# Fitting a minibinder to a bacterial four-helix bundle

A protein surface that mixes hydrophobic side chains with charged and polar ones poses a chemical problem: a binder must cover the former without stripping water from the latter and leaving them unpartnered. Our target, a bacterial four-helix bundle protein, presents such a surface to a 70-residue minibinder.

Target sequence: MNQQELEDRLIYFAADIVNFIEMLPATTAGKHFAGQLVRSGTSPALNYGEARGAESRKDFIHKNKVVLKELRESLIALKIIKIVKLIYGDQFLLNKLLKESDELVSIFVATLKSLGGK

Starting binder: MPDLEKMSARELARYAYRLAREGGLSPSTQRVYYFQATIIEGAQEAMSDEERREGLRSVVYKIRAAIAAQ

Structure prediction before any mutation:
């Protein structure tokens, strides 16, 4: 099992988010989602990195809950972007991020349930 | 069926993943269990060895239930 593999996966997710927000239009909605996603899409890697260093069960669970919260916010933002068709042209990166964020949410939901965190 | 009470955290994590793969769970579901086991196994500063083993046995039980529900 490789803890660095998941942290790297979250780092690449963050990088994809940073590239993706450059595709959003300079409209009210585009600027809103760019601001939200730059925060919610990059925080999971940072908070998971901190969770790996946690020295209590309570802190470990808390930091993983923050990761999950940010991943859910990112997933919901990406779903809205798709529904209202804010991305003109190639949909590859949007669809990649939708799939990746959904799977990442599943990982952290399942983990927290196994630890009795909800 | 192996004796889960005698397995190390590393052994439990590897067994959980093998069980999900051999039980015919979808590749996406297998990845979810793989990383779930990775998170729990790697928490040696946050949780005692027994807490990690308990969490990983819980993952094994969830995989068994998912296989049975197919």
């Amino acid at each position: 099992m490789n803890q660095q593999e998941l942290e790297d996966r979250l780092i690449y997710f963050a990088a994809d988010i940073v590239n993706f927000i450059e595709m959003l239009p300079a409209t009210t909605a585009g600027k809103h989602f760019a601001g939200q996603l730059v925060r919610s899409g990059t925080s999971p890697a940072l908070n998971y990195g901190e969770a790996r260093g946690a020295e209590s069960r309570k802190d470990f669970i808390h930091k993983n809950k923050v990761v999950l919260k940010e991943l859910r916010e990112s997933l919901i933002a990406l779903k809205i972007i798709k529904i209202v068709k804010l991305i003109y042209g190639d949909q590859f990166l949007l669809n990649k991020l939708l799939k990746e964020s959904d799977e990442l949410v599943s990982i952290f939901v399942a983990t927290l349930k196994s630890l009795g965190g909800k | 069926m192996p004796d889960l009470e005698k397995m190390s955290a590393r052994e439990l994590a590897r067994y959980a993943y093998r069980l999900a793969r051999e039980g015919g769970l979808s590749p996406s579901t297998q990845r979810v269990y793989y990383f779930q086991a990775t998170i729990i196994e790697g928490a040696q500063e946050a949780m005692s060895d027994e807490e990690r083993r308990e969490g990983l046995r819980s993952v094994v039980y969830k995989i068994r239930a998912a296989i049975a529900a197919q």

The binder lays its second helix across the target's Leu6, Ile107 and Thr111. The following loop reaches the target's Phe60, and the third helix approaches its Ser114. All structures and binding outcomes here come from computational prediction, not from measurement. Each step mutates the working design, the best one so far, and is judged against it.

## 1. I40V

Binder Ile40, in helix 2, rests against target Leu115. In silico, I40V should lower affinity, so we keep isoleucine. The variant cannot be placed reliably on the target. Valine is one carbon shorter and may fall short of Leu115.

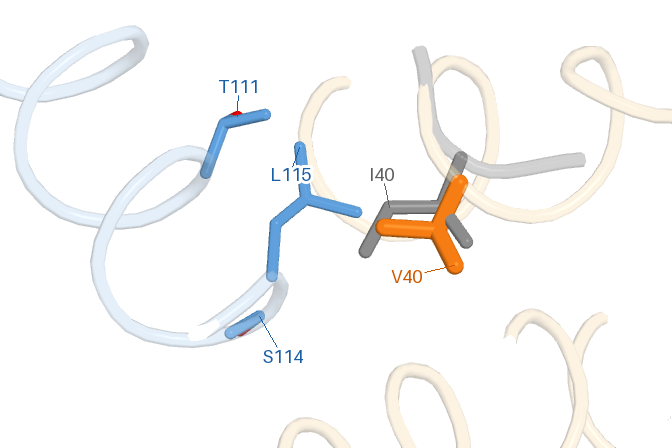
I40V near target Thr111, Ser114 and Leu115, with the old side chain gray, the new one orange and target residues blue. Each close-up shows one of several predicted models, with close polar atoms joined by dashes; only those that persist from model to model count as bonds in the text.

## 2. R31D+G42I

In binder helix 2, Arg31 forms a salt bridge with target Glu103 while lying near target Arg9, and Gly42 grazes target Gln3. The predicted effect of R31D+G42I is detrimental, and we keep neither. No dependable complex emerges. Aspartate could repel Glu103, or isoleucine could crowd its surroundings.

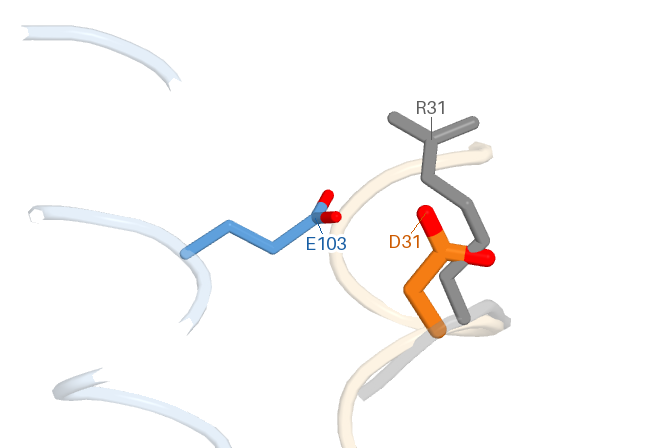
R31D beside target Glu103, with the variant overlaid on the earlier design's pose.

## 3. Y34F+S58D

Binder Tyr34, in helix 2, touches target Met1 and hydrogen-bonds to target Glu5. Binder Ser58, in helix 3, just reaches target Ser114. If we introduce Y34F+S58D, we expect looser binding, so the working design stands. The bound geometry is uncertain, and the cost could lie with either the lost hydroxyl at 34 or the new charge at 58.

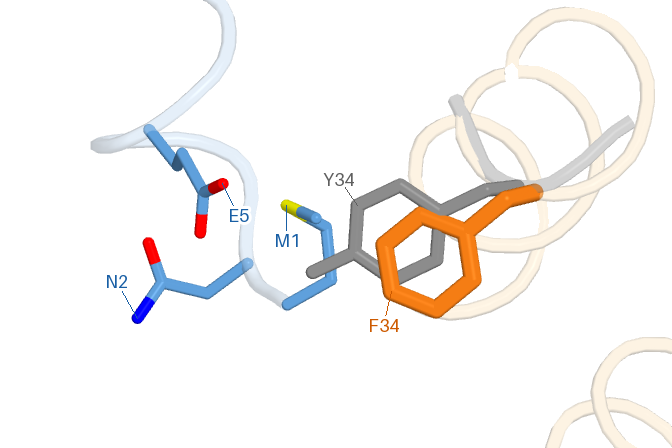
Y34F with target Met1, Asn2 and Glu5.

## 4. Y34F+I39A

The same mutation of binder Tyr34 now accompanies one at Ile39, which sits in helix 2 among the target's Leu6, Tyr48, Phe60, Phe108 and Thr111. The computed outcome of Y34F+I39A is a loss, and we discard it. There is no trustworthy pose. Alanine would plausibly leave a hydrophobic cavity, though its effect is not isolated.

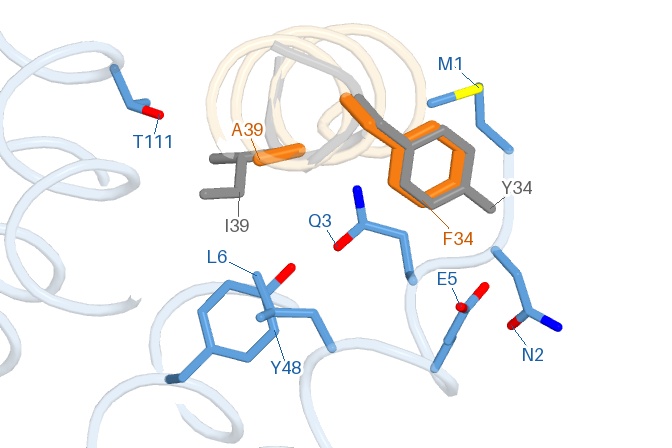
Y34F+I39A overlaid on the earlier design's pose, with target Met1, Glu5, Leu6, Tyr48 and Thr111.

## 5. K62Q

Binder Lys62, in helix 3, hydrogen-bonds to target Ser114. Variant K62Q is predicted to be a greatly improved binder and becomes the working design. Gln62 bonds to the same serine, so the contacts alone do not explain the gain. Perhaps a neutral amide is easier to bury than a positive charge, especially near target Lys113.

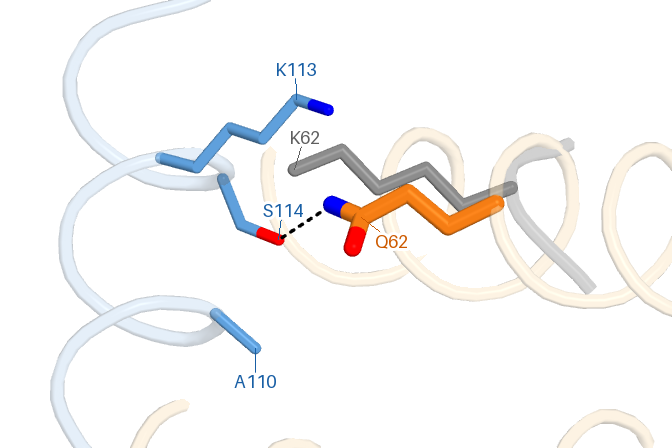
K62Q with target Ala110, Lys113 and Ser114.

## 6. M47N

Met47, in the binder's loop, lies against the target's Arg57, Phe60 and Leu115. In silico, M47N should sharply lower affinity, so methionine stays. Asn47 hydrogen-bonds to Arg57 but leaves Phe60 and Leu115, and the binder also loses hydrogen bonds to the backbone of target Ala54 and Ala110. The new polar contact apparently cannot repay the lost hydrophobic packing.

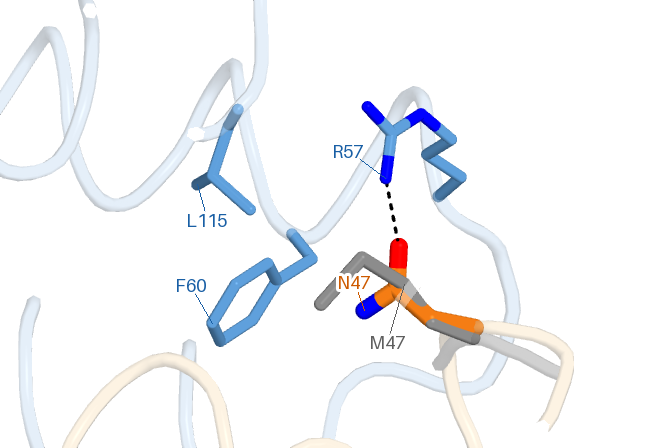
M47N with target Arg57, Phe60 and Leu115.

## 7. A13W+M47K

Binder Ala13, in helix 1, skims target Met1, while binder Met47 covers the patch just described. The modelled effect of A13W+M47K is strongly detrimental, and both are dropped. No reliable arrangement is found. Lysine may be repelled by target Arg57, and the bulk of tryptophan may also contribute.

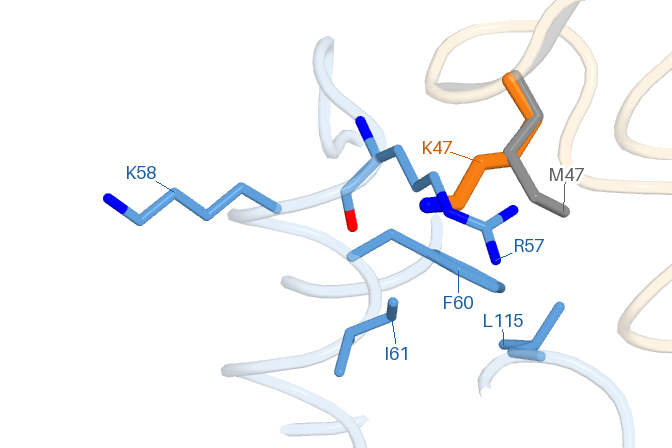
M47K overlaid on the earlier design's pose, near target Arg57, Phe60 and Leu115.

## 8. F35L+G42S

Binder Phe35, in helix 2, spans the target's Glu5, Leu6, Arg9 and Ile107, and binder Gly42 lies at the edge of target Gln3. With F35L+G42S we expect much looser binding, so neither is retained. The variant has no well-defined pose. Leucine may cover less than the aromatic ring does, or position 42 may lack room for a side chain.

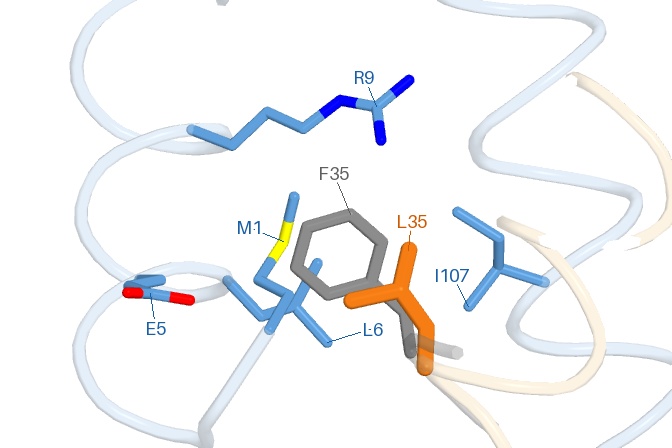
F35L among target Met1, Glu5, Leu6, Arg9 and Ile107.

## 9. M47L+S58N

Binder Met47 contacts target Arg57, Phe60 and Leu115, and binder Ser58 now leans on target Ser114. The predicted outcome of M47L+S58N is an improvement, and both join the working design.

Leu47 keeps Arg57 and Phe60 but gives up Leu115, while Asn58 adds a hydrogen bond to the Ser114 backbone. Binder Ile40 gains contact with target Thr111, although bonds from binder Gln36 and Ala46 to the backbone of target Ala110 and Ala54, respectively, are lost. Adding a bond at 58 while keeping 47 hydrophobic may explain the gain, but we cannot divide the credit.

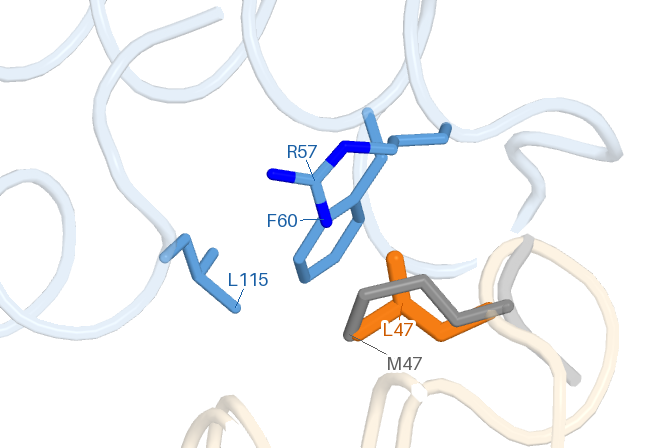
M47L with target Arg57, Phe60 and Leu115.

## 10. Q36F+Q62R

Binder Gln36, in helix 2, lies over target Ala110 and Thr111 and hydrogen-bonds to target Ser114. Binder Gln62 bonds to that serine and to the Ala110 backbone. Variant Q36F+Q62R is modelled as a severely compromised binder and is set aside. Phe36 touches the same residues as before and Arg62 lies against target Lys113, but those hydrogen bonds are gone. Bulk at 36 and restored positive charge at 62 are both plausible causes.

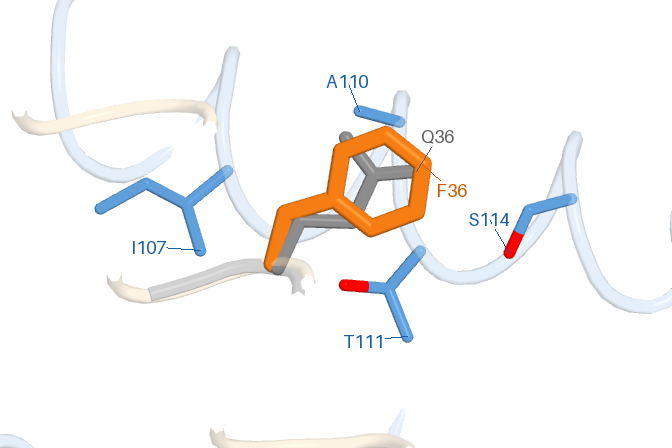
Q36F with target Ile107, Ala110, Thr111 and Ser114.

## 11. Y34M+Q36A

These mutations replace binder Tyr34, which bonds to target Glu5, and binder Gln36, which bonds to target Ser114. In silico, Y34M+Q36A should greatly raise affinity, and we carry both forward.

Both hydrogen bonds disappear, leaving Met34 against target Met1 and Ala36 against target Ala110 and Thr111. Other binder residues adjust: Tyr17 bonds to the Met1 backbone, Phe35 reaches Met1 as Glu41 leaves it, and Tyr33 meets Ala110. The slimmer side chains may together let helix 2 seat better, which would outweigh hydrogen bonds that water can readily replace.

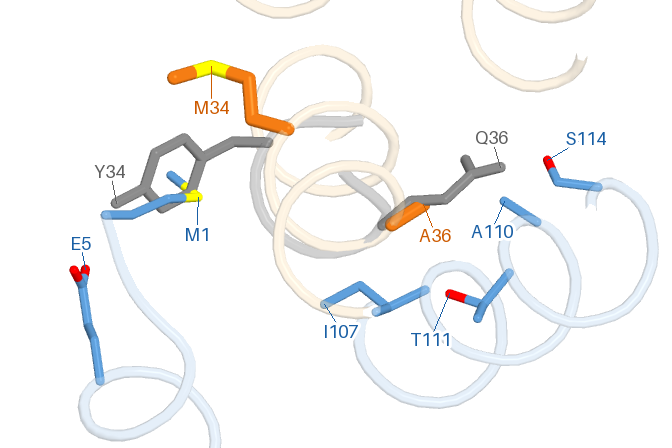
Y34M+Q36A with target Met1, Glu5, Ala110, Thr111 and Ser114.

## 12. A36L+E51I

Binder Ala36 faces target Ala110 and Thr111, while binder Glu51, in helix 3, brushes target Arg57. The computed effect of A36L+E51I is strongly unfavorable, so the working design is unchanged. No convincing complex is obtained. Leucine may wedge the helices apart, although losing a negative charge near Arg57 could also matter.

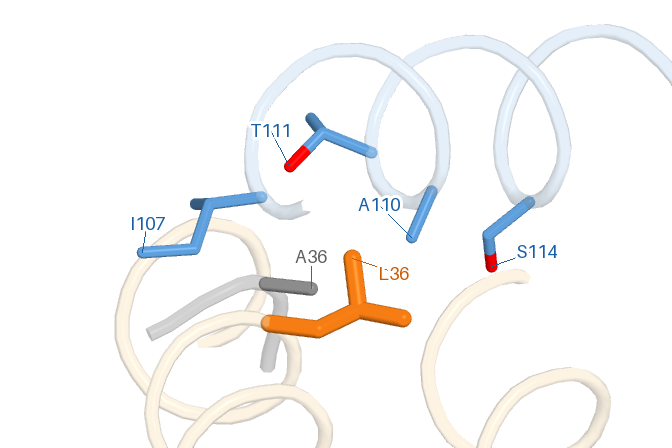
A36L with target Ile107, Ala110, Thr111 and Ser114.

## 13. V32Y

Binder Val32, in helix 2, nestles against target Ser106 and Ile107. If we introduce V32Y, we expect looser binding, so valine remains. Tyr32 touches the same residues, while binder Arg31 loses its close packing against target Glu103. The larger ring seems to disturb its neighbor without finding a new partner.

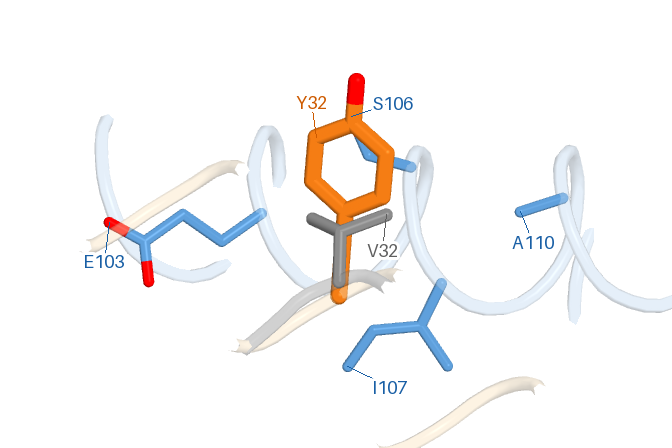
V32Y with target Glu103, Ser106, Ile107 and Ala110.

## 14. V32E+F35D

Binder Val32 and Phe35 both cover target Ile107, with the ring extending to target Met1, Glu5, Leu6 and Arg9. The predicted outcome of V32E+F35D is a loss, and we reject the pair. Asp35 forms a salt bridge with Arg9 but otherwise retains only Ile107, and Glu32 touches only target Ser106. Binder Tyr17 and Ser28 also lose hydrogen bonds. An ion pair is probably a poor exchange for so much nonpolar contact.

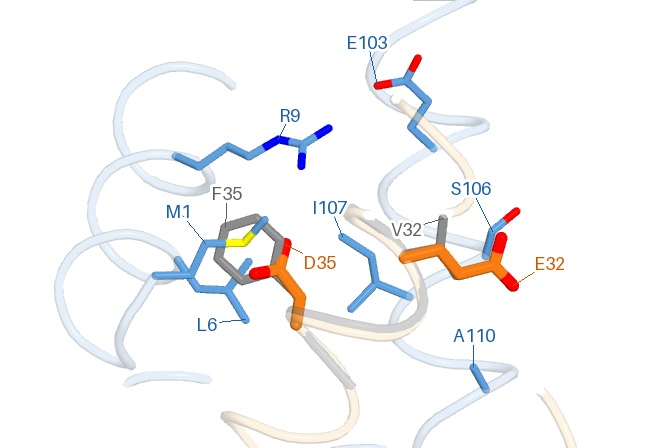
V32E+F35D with target Met1, Leu6, Arg9, Ser106 and Ile107.

## 15. E45G+G55A

Glu45, in the binder's loop, sits near the like-charged target Glu55. Binder Gly55, in helix 3, scarcely meets target Ser114 and Leu115. Variant E45G+G55A is predicted to be about equivalent to the working design and is not adopted. The like-charge pairing disappears, Ala55 meets Ser114 and binder Leu47 reaches Leu115, but binder Val59 and Gln62 lose their bonds to Ser114. Gains and losses may cancel.

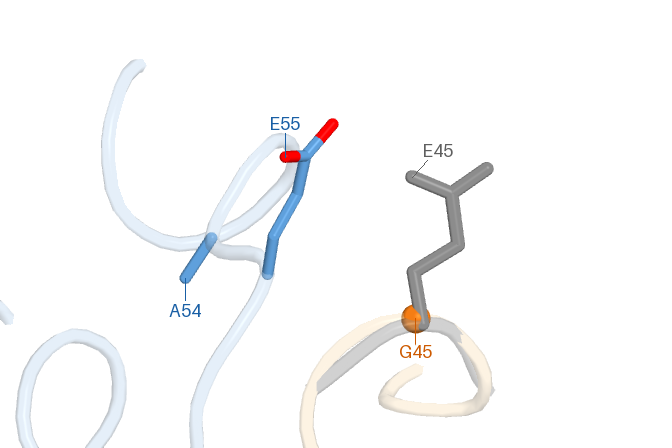
E45G beside target Ala54 and Glu55.

## 16. V32Y+A46H

Binder Val32 touches target Ser106 and Ile107. Ala46, in the binder's loop, touches target Ala54 and Phe60 and shares a backbone hydrogen bond with target Arg57. In silico, V32Y+A46H should greatly lower affinity, so neither is kept.

Tyr32 retains valine's partners, and His46 adds bonds to the backbone of target Arg52 and Ala54. Among other shifts, however, binder Ile39 leaves target Tyr48 and binder Tyr17 loses its bond to target Met1. The decline exceeds that of V32Y alone, suggesting that histidine makes its contacts at the expense of the overall fit.

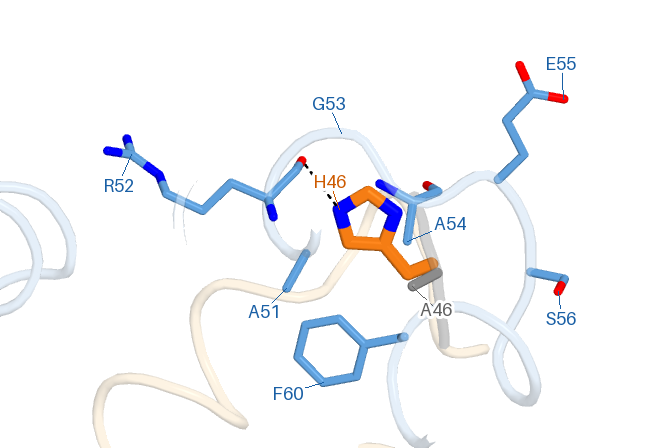
A46H with target Arg52, Gly53, Ala54 and Phe60.

## 17. R31N+Y33F

In binder helix 2, Arg31 pairs with target Glu103 close to target Arg9, and Tyr33 rests on target Ala110. The modelled effect of R31N+Y33F is roughly neutral, and the working design stands. Asn31 hydrogen-bonds to Arg9 and still touches Glu103, Phe33 keeps Ala110, and binder Tyr17 loses its bond to target Met1. Trading repulsion from Arg9 for a hydrogen bond may offset the lost salt bridge.

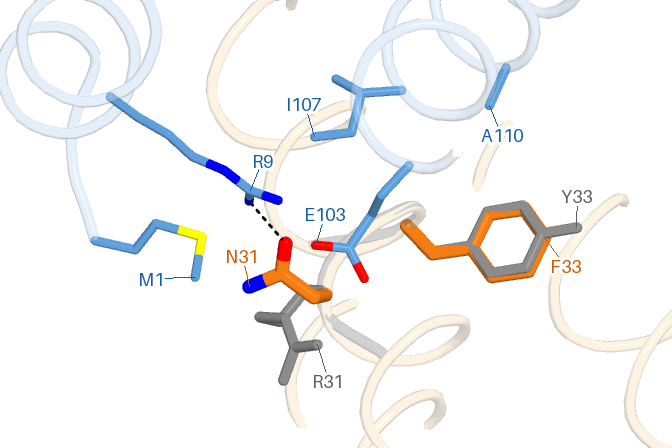
R31N+Y33F with target Met1, Arg9, Glu103, Ile107 and Ala110.

## What this target wants from a binder

The best design in the series carries Y34M+Q36A+M47L+S58N+K62Q. It is predicted to bind far better than the start, with a confidently modelled interface.

Final binder: MPDLEKMSARELARYAYRLAREGGLSPSTQRVYMFAATIIEGAQEALSDEERREGLRNVVYQIRAAIAAQ

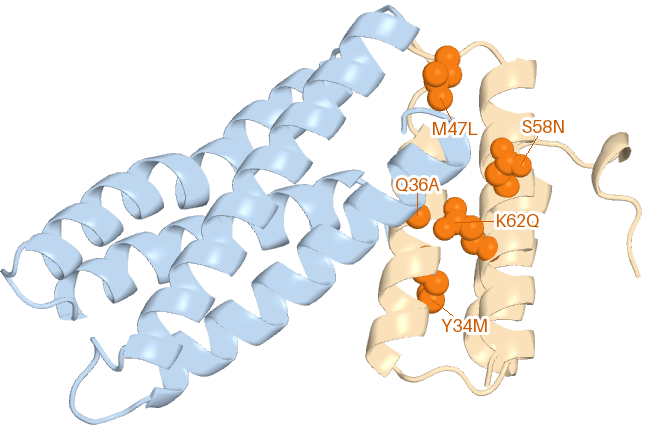
The final complex, with the target pale blue, the binder pale orange and side chains that differ from the start as orange spheres.

The predictions favor a closely fitting, largely hydrophobic face on binder helix 2. Phe35 and Ile39 make the broadest contacts, around target Leu6, though both are mutated only alongside other positions. Single mutations support valine over tyrosine at binder position 32 and isoleucine over valine at 40. Flexible Met34 and small Ala36 are favored as a pair.

In the binder's loop, the predictions prefer a small residue at 46 and a hydrophobic one at 47, both against target Phe60. On binder helix 3 they favor neutral amides that bond to target Ser114: Gln62 in its own right, and Asn58 in combination with Leu47. Binder positions 31, 33, 45 and 55 tolerate the paired mutations of steps 15 and 17.

The predictions disfavor variants with bulky residues at binder positions 32, 36 or 46, acids over target Ile107, a polar or charged residue at binder position 47, or positive charge at 62. On this surface, a new hydrogen bond or salt bridge is not expected to help if it costs the packing around it.